A phenylalanine sits on a helix of our target, with small aliphatic side chains on one side of it and a run of charged residues nearby. The target is a RelE/ParE family toxin from a type II toxin-antitoxin system of Flavobacterium, and the binder is a nanobody. Every structure and outcome here was computed, so each change in binding is a prediction rather than a measurement.

The target: MRKVIISNRAKSNATRIFEYLEAKWSVRIKEEFADKLAKTIDTIRDNPESFPKSGINKNQYRCVVSKQTTLYYRFNSKEIRVLALFDTRMNPEKIKKIK

The starting nanobody: QVQLQESGGGLVQAGGSLRLSCAASGSIGKIDAMGWYRQAPGKQREFVAISRERGIDYAGSVKGRFTISRDNAKNTVYLQMNSLEPEDTAVYYCNVREFILGYWGQGTQVTVSA

The two are predicted to dock like this:
Amino acid sequence: MRKVIISNRAKSNATRIFEYLEAKWSVRIKEEFADKLAKTIDTIRDNPESFPKSGINKNQYRCVVSKQTTLYYRFNSKEIRVLALFDTRMNPEKIKKIK
Amino acid sequence: QVQLQESGGGLVQAGGSLRLSCAASGSIGKIDAMGWYRQAPGKQREFVAISRERGIDYAGSVKGRFTISRDNAKNTVYLQMNSLEPEDTAVYYCNVREFILGYWGQGTQVTVSA
């Protein structure tokens, strides 16, 4: 089973989404999203080739977590590396930093 | 690296009780949630109960019969299962979430005989 590594960028992205959801909606909405995100990562770990490749970089994949949030990752035989999360409610210019 | 040790499974007659425990150890930071899932033969793993920093949720099929509790000092979650029914027969899995990463135990068998 592959090890999952969360990049510093992805940690920051997730934290900002959590803060947004808790502030604008509720702790419950944030927790539901956190559960969904964890499930998504488990699904990626089981079948990392099952999601679309990113059009930006070779060997980069994307997985839709929710209507608003997409997770970007890379993997090899030993690891899955979560590179970034993009949320449409956040600044669109952050897409440029996924590379 | 996180290690989960589940215990408390076994064979019990319908109407009986069991208490499951799961202790998390190793290189773990802040635990954001601890919970229980179960899988009966030929079925998908299903949610049973979860204890989060701000709240507890149960699957409808176990609400009122099962109680989840947590000892944060020991990084341990418990599931008290009362009024057990044969339909509760399954392998019970502990799940621990650190931030956005989930860790799973190996499972403990619970068998409820009629």
């Amino acid at each position: 089973m592959r090890k999952v590594i969360i990049s510093n960028r992805a940690k920051s992205n997730a934290t900002r989404i959590f803060e947004y959801l808790e502030a604008k909606w509720s702790v419950r909405i944030k927790e539901e999203f956190a559960d969904k995100l964890a499930k998504t990562i488990d699904t990626i770990r089981d079948n990392p080739e099952s999601f679309p490749k990113s059009g930006i970089n070779k060997n980069q994949y994307r997985c839709v977590v929710s209507k608003q949030t997409t997770l970007y990752y890379r993997f090899n035989s030993k690891e899955i590396r979560v590179l970034a999360l993009f949320d449409t409610r956040m600044n669109p210019e952050k897409i440029k930093k996924i590379k | 690296q996180v290690q989960l040790q589940e215990s408390g499974g076994g064979l019990v007659q319908a109407g009986g009780s069991l208490r499951l425990s799961c202790a998390a150890s190793g290189s773990i930071g802040k635990i954001d949630a601890m919970g229980w899932y179960r899988q009966a033969p030929g079925k998908q793993r299903e949610f049973v109960a979860i204890s989060r920093e701000r709240g507890i949720d149960y699957a409808g099929s176990v609400k009122g019969r099962f109680t989840i509790s947590r000892d944060n000092a020991k990084n341990t979650v418990y599931l008290q299962m009362n009024s057990l029914e044969p339909e509760d027969t399954a392998v019970y899995y502990c799940n621990v979430r650190e931030f956005i990463l989930g860790y799973w135990g190996q499972g403990t068998q619970v068998t409820v005989s009629a």

Numbering runs sequentially along each chain, not by an antibody scheme. That phenylalanine is the target's F18, and at the start the binder's CDR3 covered it. Binder F99 lay against target K11, A14 and F18, binder I100 against I6, F18, L37 and I41, and binder L101 against the strand residues V4 and I6. Alongside, the binder's R52 and R97 formed salt bridges with the target's E31 and D35. Each trial edited the running best and was compared with it.

We began with L101F in CDR3, which was far inferior by the score. Leucine had rested on the target's V4 and I6, whereas the phenylalanine variant had no reliable pose. A rigid ring was probably too bulky for that spot.

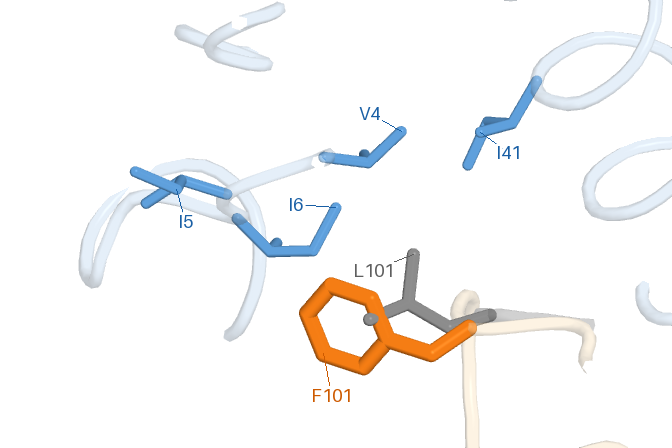
L101F laid onto the earlier pose near target V4, I6 and I41, with the old side chain gray, the new one orange and the target blue. Throughout, dashed lines are the polar contacts of just the one model drawn; some don't hold up in repeat predictions, and the text doesn't count them.

Next came F99N, also far inferior. The ring had covered the target's K11, A14 and F18, and with asparagine the complex could not be modelled with confidence. A small polar amide seems a poor substitute on so greasy a surface.

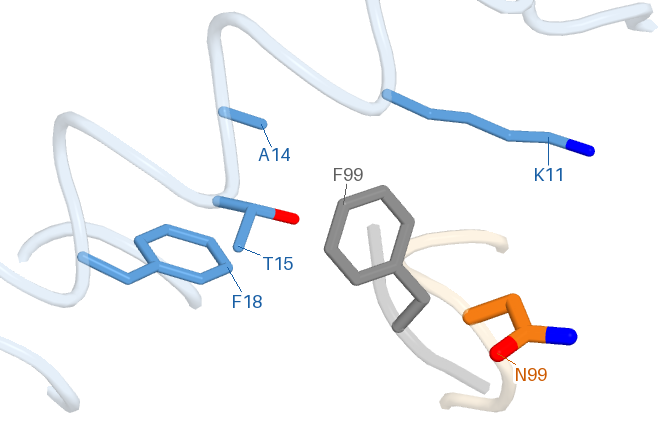
F99N laid onto the earlier pose, beside target K11, A14, T15 and F18.

The third trial combined R54E in CDR2 with F99E and L101R, and the score fell a long way. No dependable pose emerged. The old side chains had leaned on the target's V27, the F18 patch and the strand. Putting charges on the two nonpolar CDR3 contacts was plausibly costly, though the edits cannot be separated.

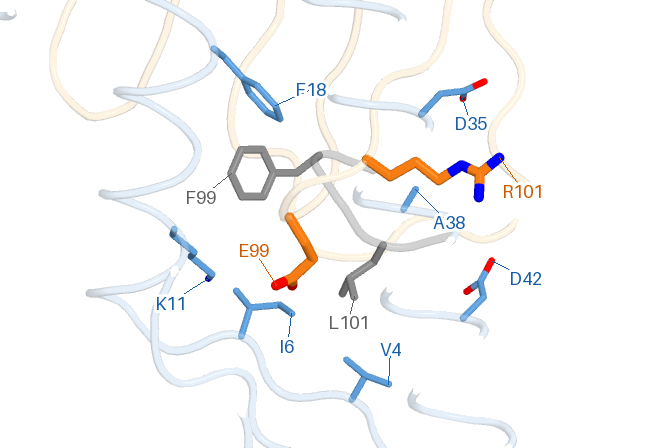
F99E and L101R, with target V4, I6, K11 and F18 among the residues drawn.

D32N, in CDR1, left the score about level. Neither aspartate nor asparagine held a steady contact with the target, so this charge appeared to matter little.

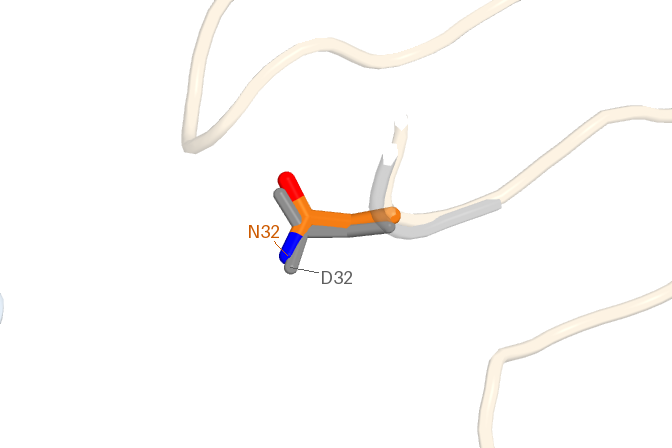
D32N, with no target residue close enough to draw.

G102S, in CDR3, was superior by the score and joined the running best. Glycine had grazed the target's D42 and R45, and serine grazed those and A38. Such faint contacts do not explain the gain, although serine may have steadied the loop by restricting its backbone.

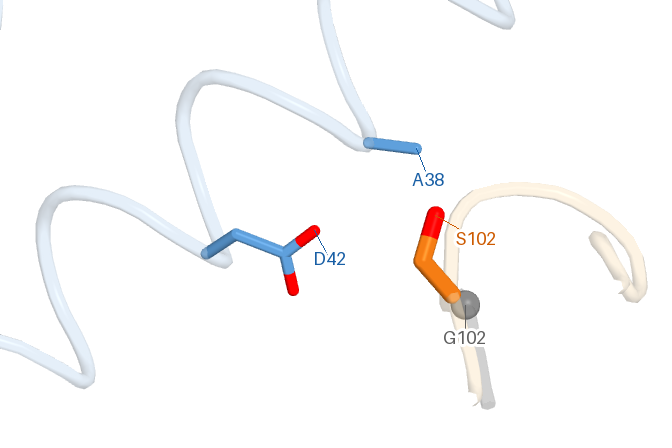
G102S beside target A38 and D42.

D32R, L101I and S102R together came out roughly even. Binder R32 found no steady partner, and I101 kept leucine's contacts with target V4 and I6. R102 lay along the target's A38, K39 and D42 and formed a salt bridge with D42, while binder E53 came near the like charge of target E31. The new bridge brought no net benefit in this company, so the running best stood.

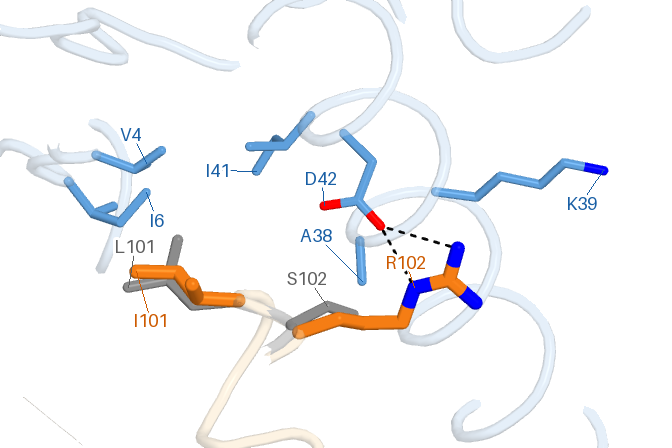
S102R and L101I, with target V4, I6, A38, K39 and D42.

R52K in CDR2, with F99L and L101A, proved far inferior. Binder R52 had bridged to target D35 and the other two had covered nonpolar surface, but the variant's placement was too uncertain to read contacts from. All three side chains shrank, and any of them could have contributed.

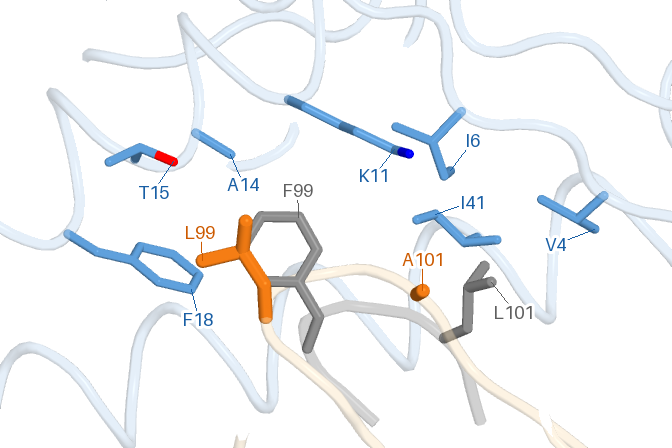
F99L and L101A, with target V4, I6, K11, A14 and F18.

L101V alone was about equal by the score and was not kept. Valine still reached the target's V4 and I6, suggesting that a smaller aliphatic group sufficed. Elsewhere, binder S102 gained a backbone hydrogen bond with target R45, while binder R97 lost its salt bridge to E31 and its packing on D35.

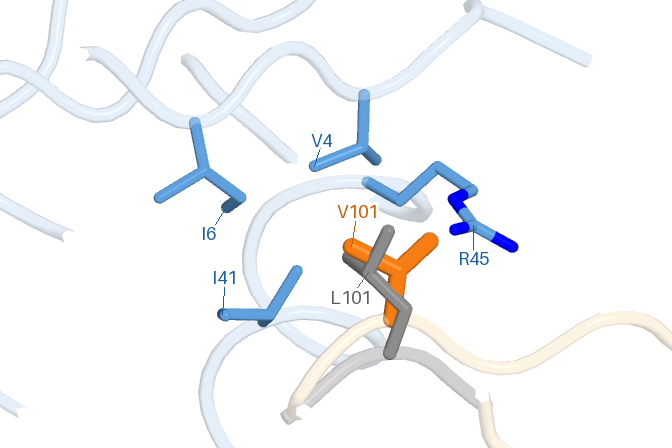
L101V beside target V4, I6, I41 and R45.

I56T, in CDR2, made no real difference. Neither side chain touched the target steadily, so the added hydroxyl had no partner there.

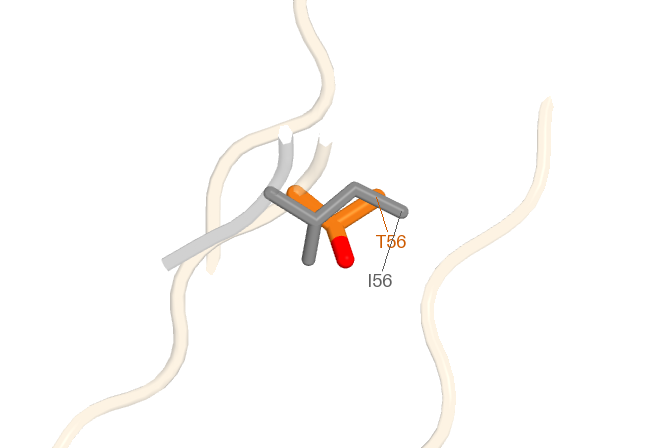
I56T, with no target residue within drawing range.

Trial ten brought together I50L in CDR2, F99I and S102R, and was inferior by a wide margin. The pose shifted. Binder I99 only skimmed the patch that phenylalanine had covered, and position 50 traded a faint touch on target D35 for one on E31. R102 now bridged to the target's E31 and D35, while binder R52 lost its bridge to D35. Since R102 had been tolerated in another combination, I would suspect the missing ring, without proof.

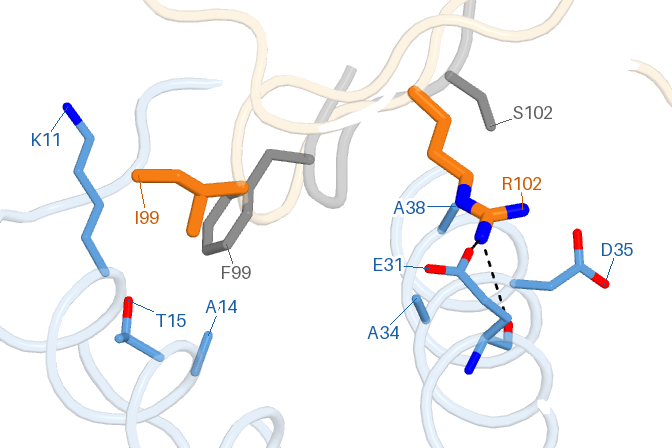
F99I and S102R, with target K11, A14, E31 and D35 among those shown.

Three CDR3 edits, R97P, F99M and S102K, likewise gave a far inferior design. It had no trustworthy pose. Proline removed the arginine that had paired with target E31 and D35, and may have distorted the loop, while methionine replaced the ring on F18. The blame cannot be divided among the three.

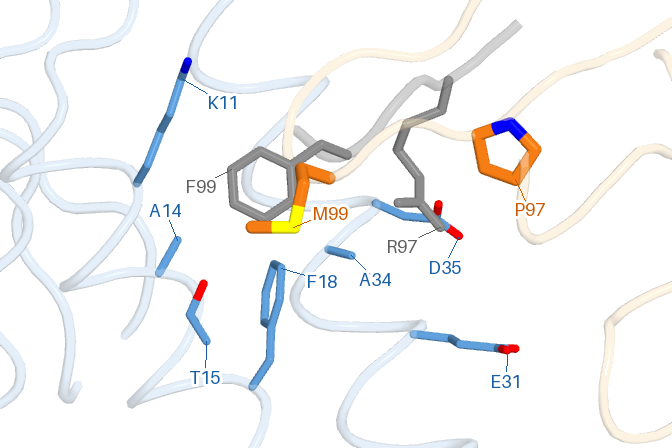
F99M and R97P, with target K11, F18, E31 and D35 among those shown.

I31L and D32N in CDR1, together with L101V, were superior by the score, and all three were carried forward. Binder I31 had made no steady contact, but L31 settled against the target's F18 and A34. N32 stayed clear of the target, and V101 kept to V4 and I6. Binder Q1 gained a hydrogen bond to the backbone of target V4. Binder E53 gained a backbone hydrogen bond with target E31, despite their like charges, and binder R97 lost its bridge to E31. D32N and L101V had each been neutral earlier, which points toward the leucine's added packing, but I31L was never tested alone.

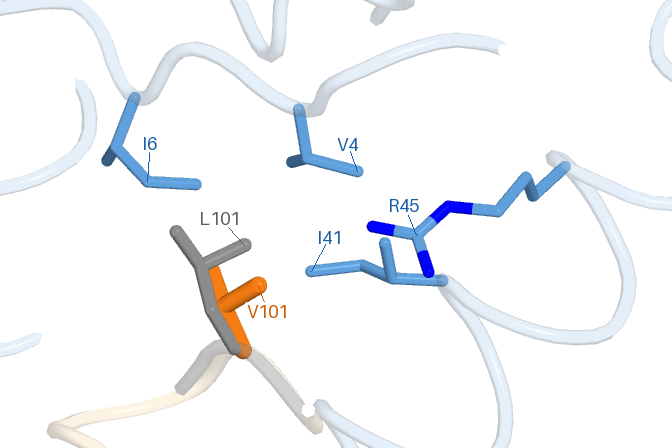
L101V in this combination, beside target V4, I6, I41 and R45.

I56T, tried on this new background, again scored about the same. Position 56 remained out of contact. The hydrogen bond from binder Q1 to target V4 disappeared, so it probably contributed little.

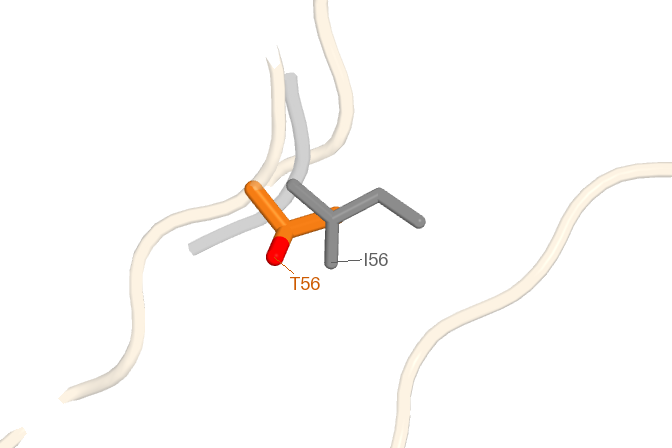
I56T on the updated design, with no target residue near enough to show.

I28E in CDR1, with E53D and D57E in CDR2, was inferior by the score. Binder positions 28 and 57 had no steady contacts before or after. E53 had packed on target V27, formed a salt bridge with K30 and made the backbone hydrogen bond with E31, and D53 did none of this. Binder L31 also left target F18.

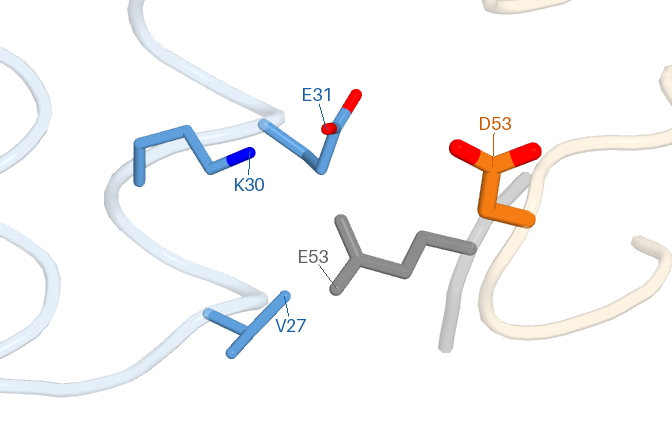
E53D from the three-edit variant, with target V27, K30 and E31.

E53D by itself was also inferior, so that edit was enough to cause a loss. The same contacts vanished, including binder L31's with target F18, and the return of binder R97's bridge to E31 did not compensate. Aspartate, one methylene shorter, presumably could not reach the target's K30. Glutamate seemed worth having even close to the target's acidic E22 and E31.

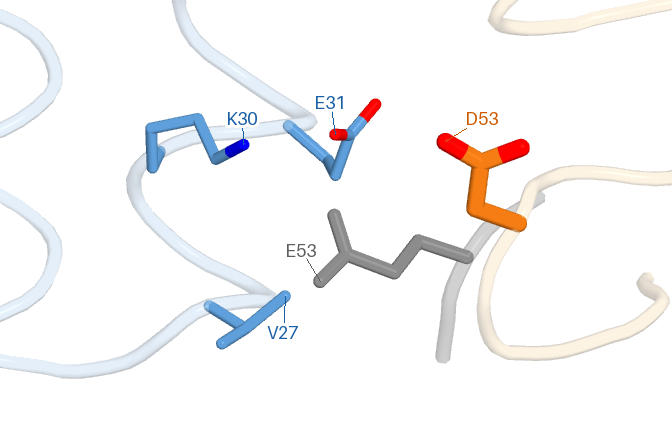
E53D alone, with target V27, K30 and E31.

With F99L as a single edit, the design was far inferior. Leucine still touched the target's K11 and F18 but no longer A14, and binder L31 lost F18 too. Being hydrophobic was apparently not enough, and the patch seemed to need the broad, flat ring.

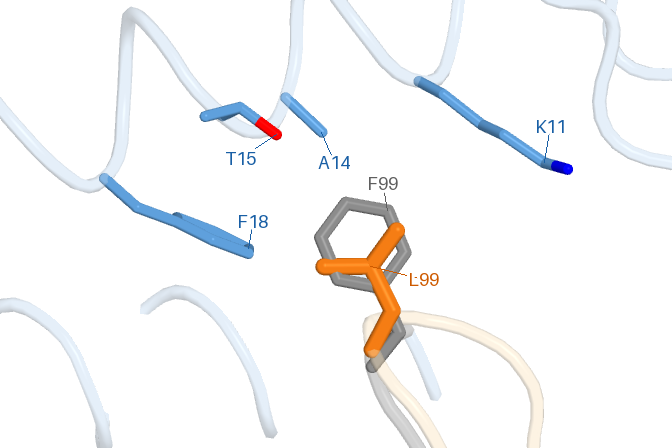
F99L beside target K11, A14, T15 and F18.

A33V, in CDR1, came out inferior by the score. Neither residue made steady contact with the target, yet binder L31 came off F18, and binder Q1 and E53 lost their hydrogen bonds to V4 and E31. The branched side chain may have nudged the neighboring loops, an indirect effect at most.

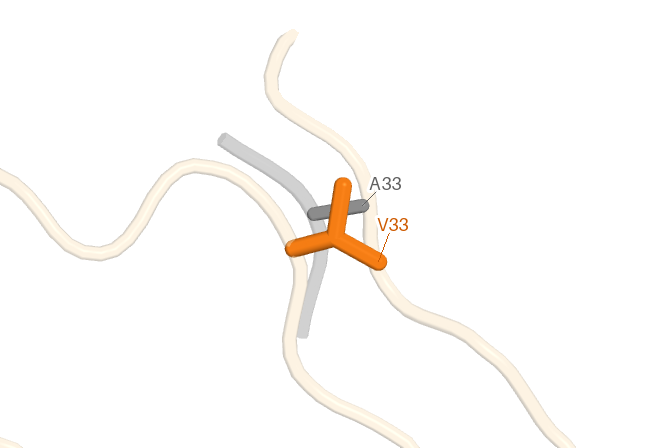
A33V, with no target residue close enough to appear.

The overall best was therefore the design from trial twelve, carrying I31L, D32N, L101V and G102S. It was far superior to the start by the score, and its interface was predicted with confidence.

Its sequence: QVQLQESGGGLVQAGGSLRLSCAASGSIGKLNAMGWYRQAPGKQREFVAISRERGIDYAGSVKGRFTISRDNAKNTVYLQMNSLEPEDTAVYYCNVREFIVSYWGQGTQVTVSA

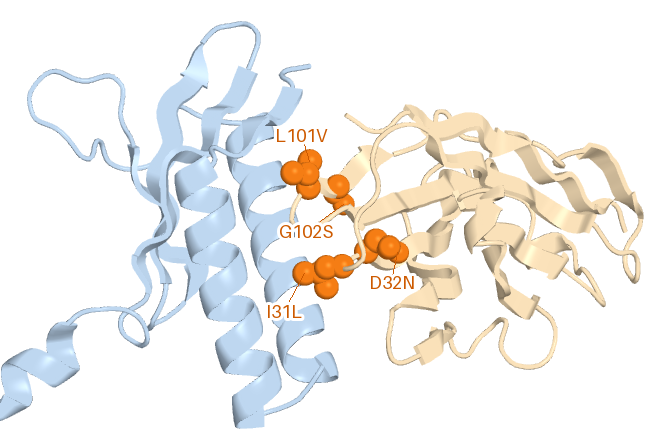
The whole final complex, with the target pale blue, the binder pale orange and the side chains that differ from the start as orange spheres.

So what does this target want? The predictions favor nonpolar cover around its F18: phenylalanine at binder position 99, isoleucine at 100, which was never varied, and probably leucine at 31. Against the target's V4 and I6, they favor a medium aliphatic side chain at binder 101, whether leucine, valine or isoleucine.

On the polar side, the best model kept binder R52 and R97 paired with target D35, although neither was edited alone. The predictions also favor glutamate at binder 53, long enough to reach target K30, serine over glycine at 102, and alanine over valine at 33. Binder positions 32 and 56 looked tolerant.

The things to avoid are giving up the ring at 99, putting a ring at 101 and shortening the acid at 53. Extra salt bridges were no guarantee of better predicted binding, and every variant that replaced F99 fared far worse.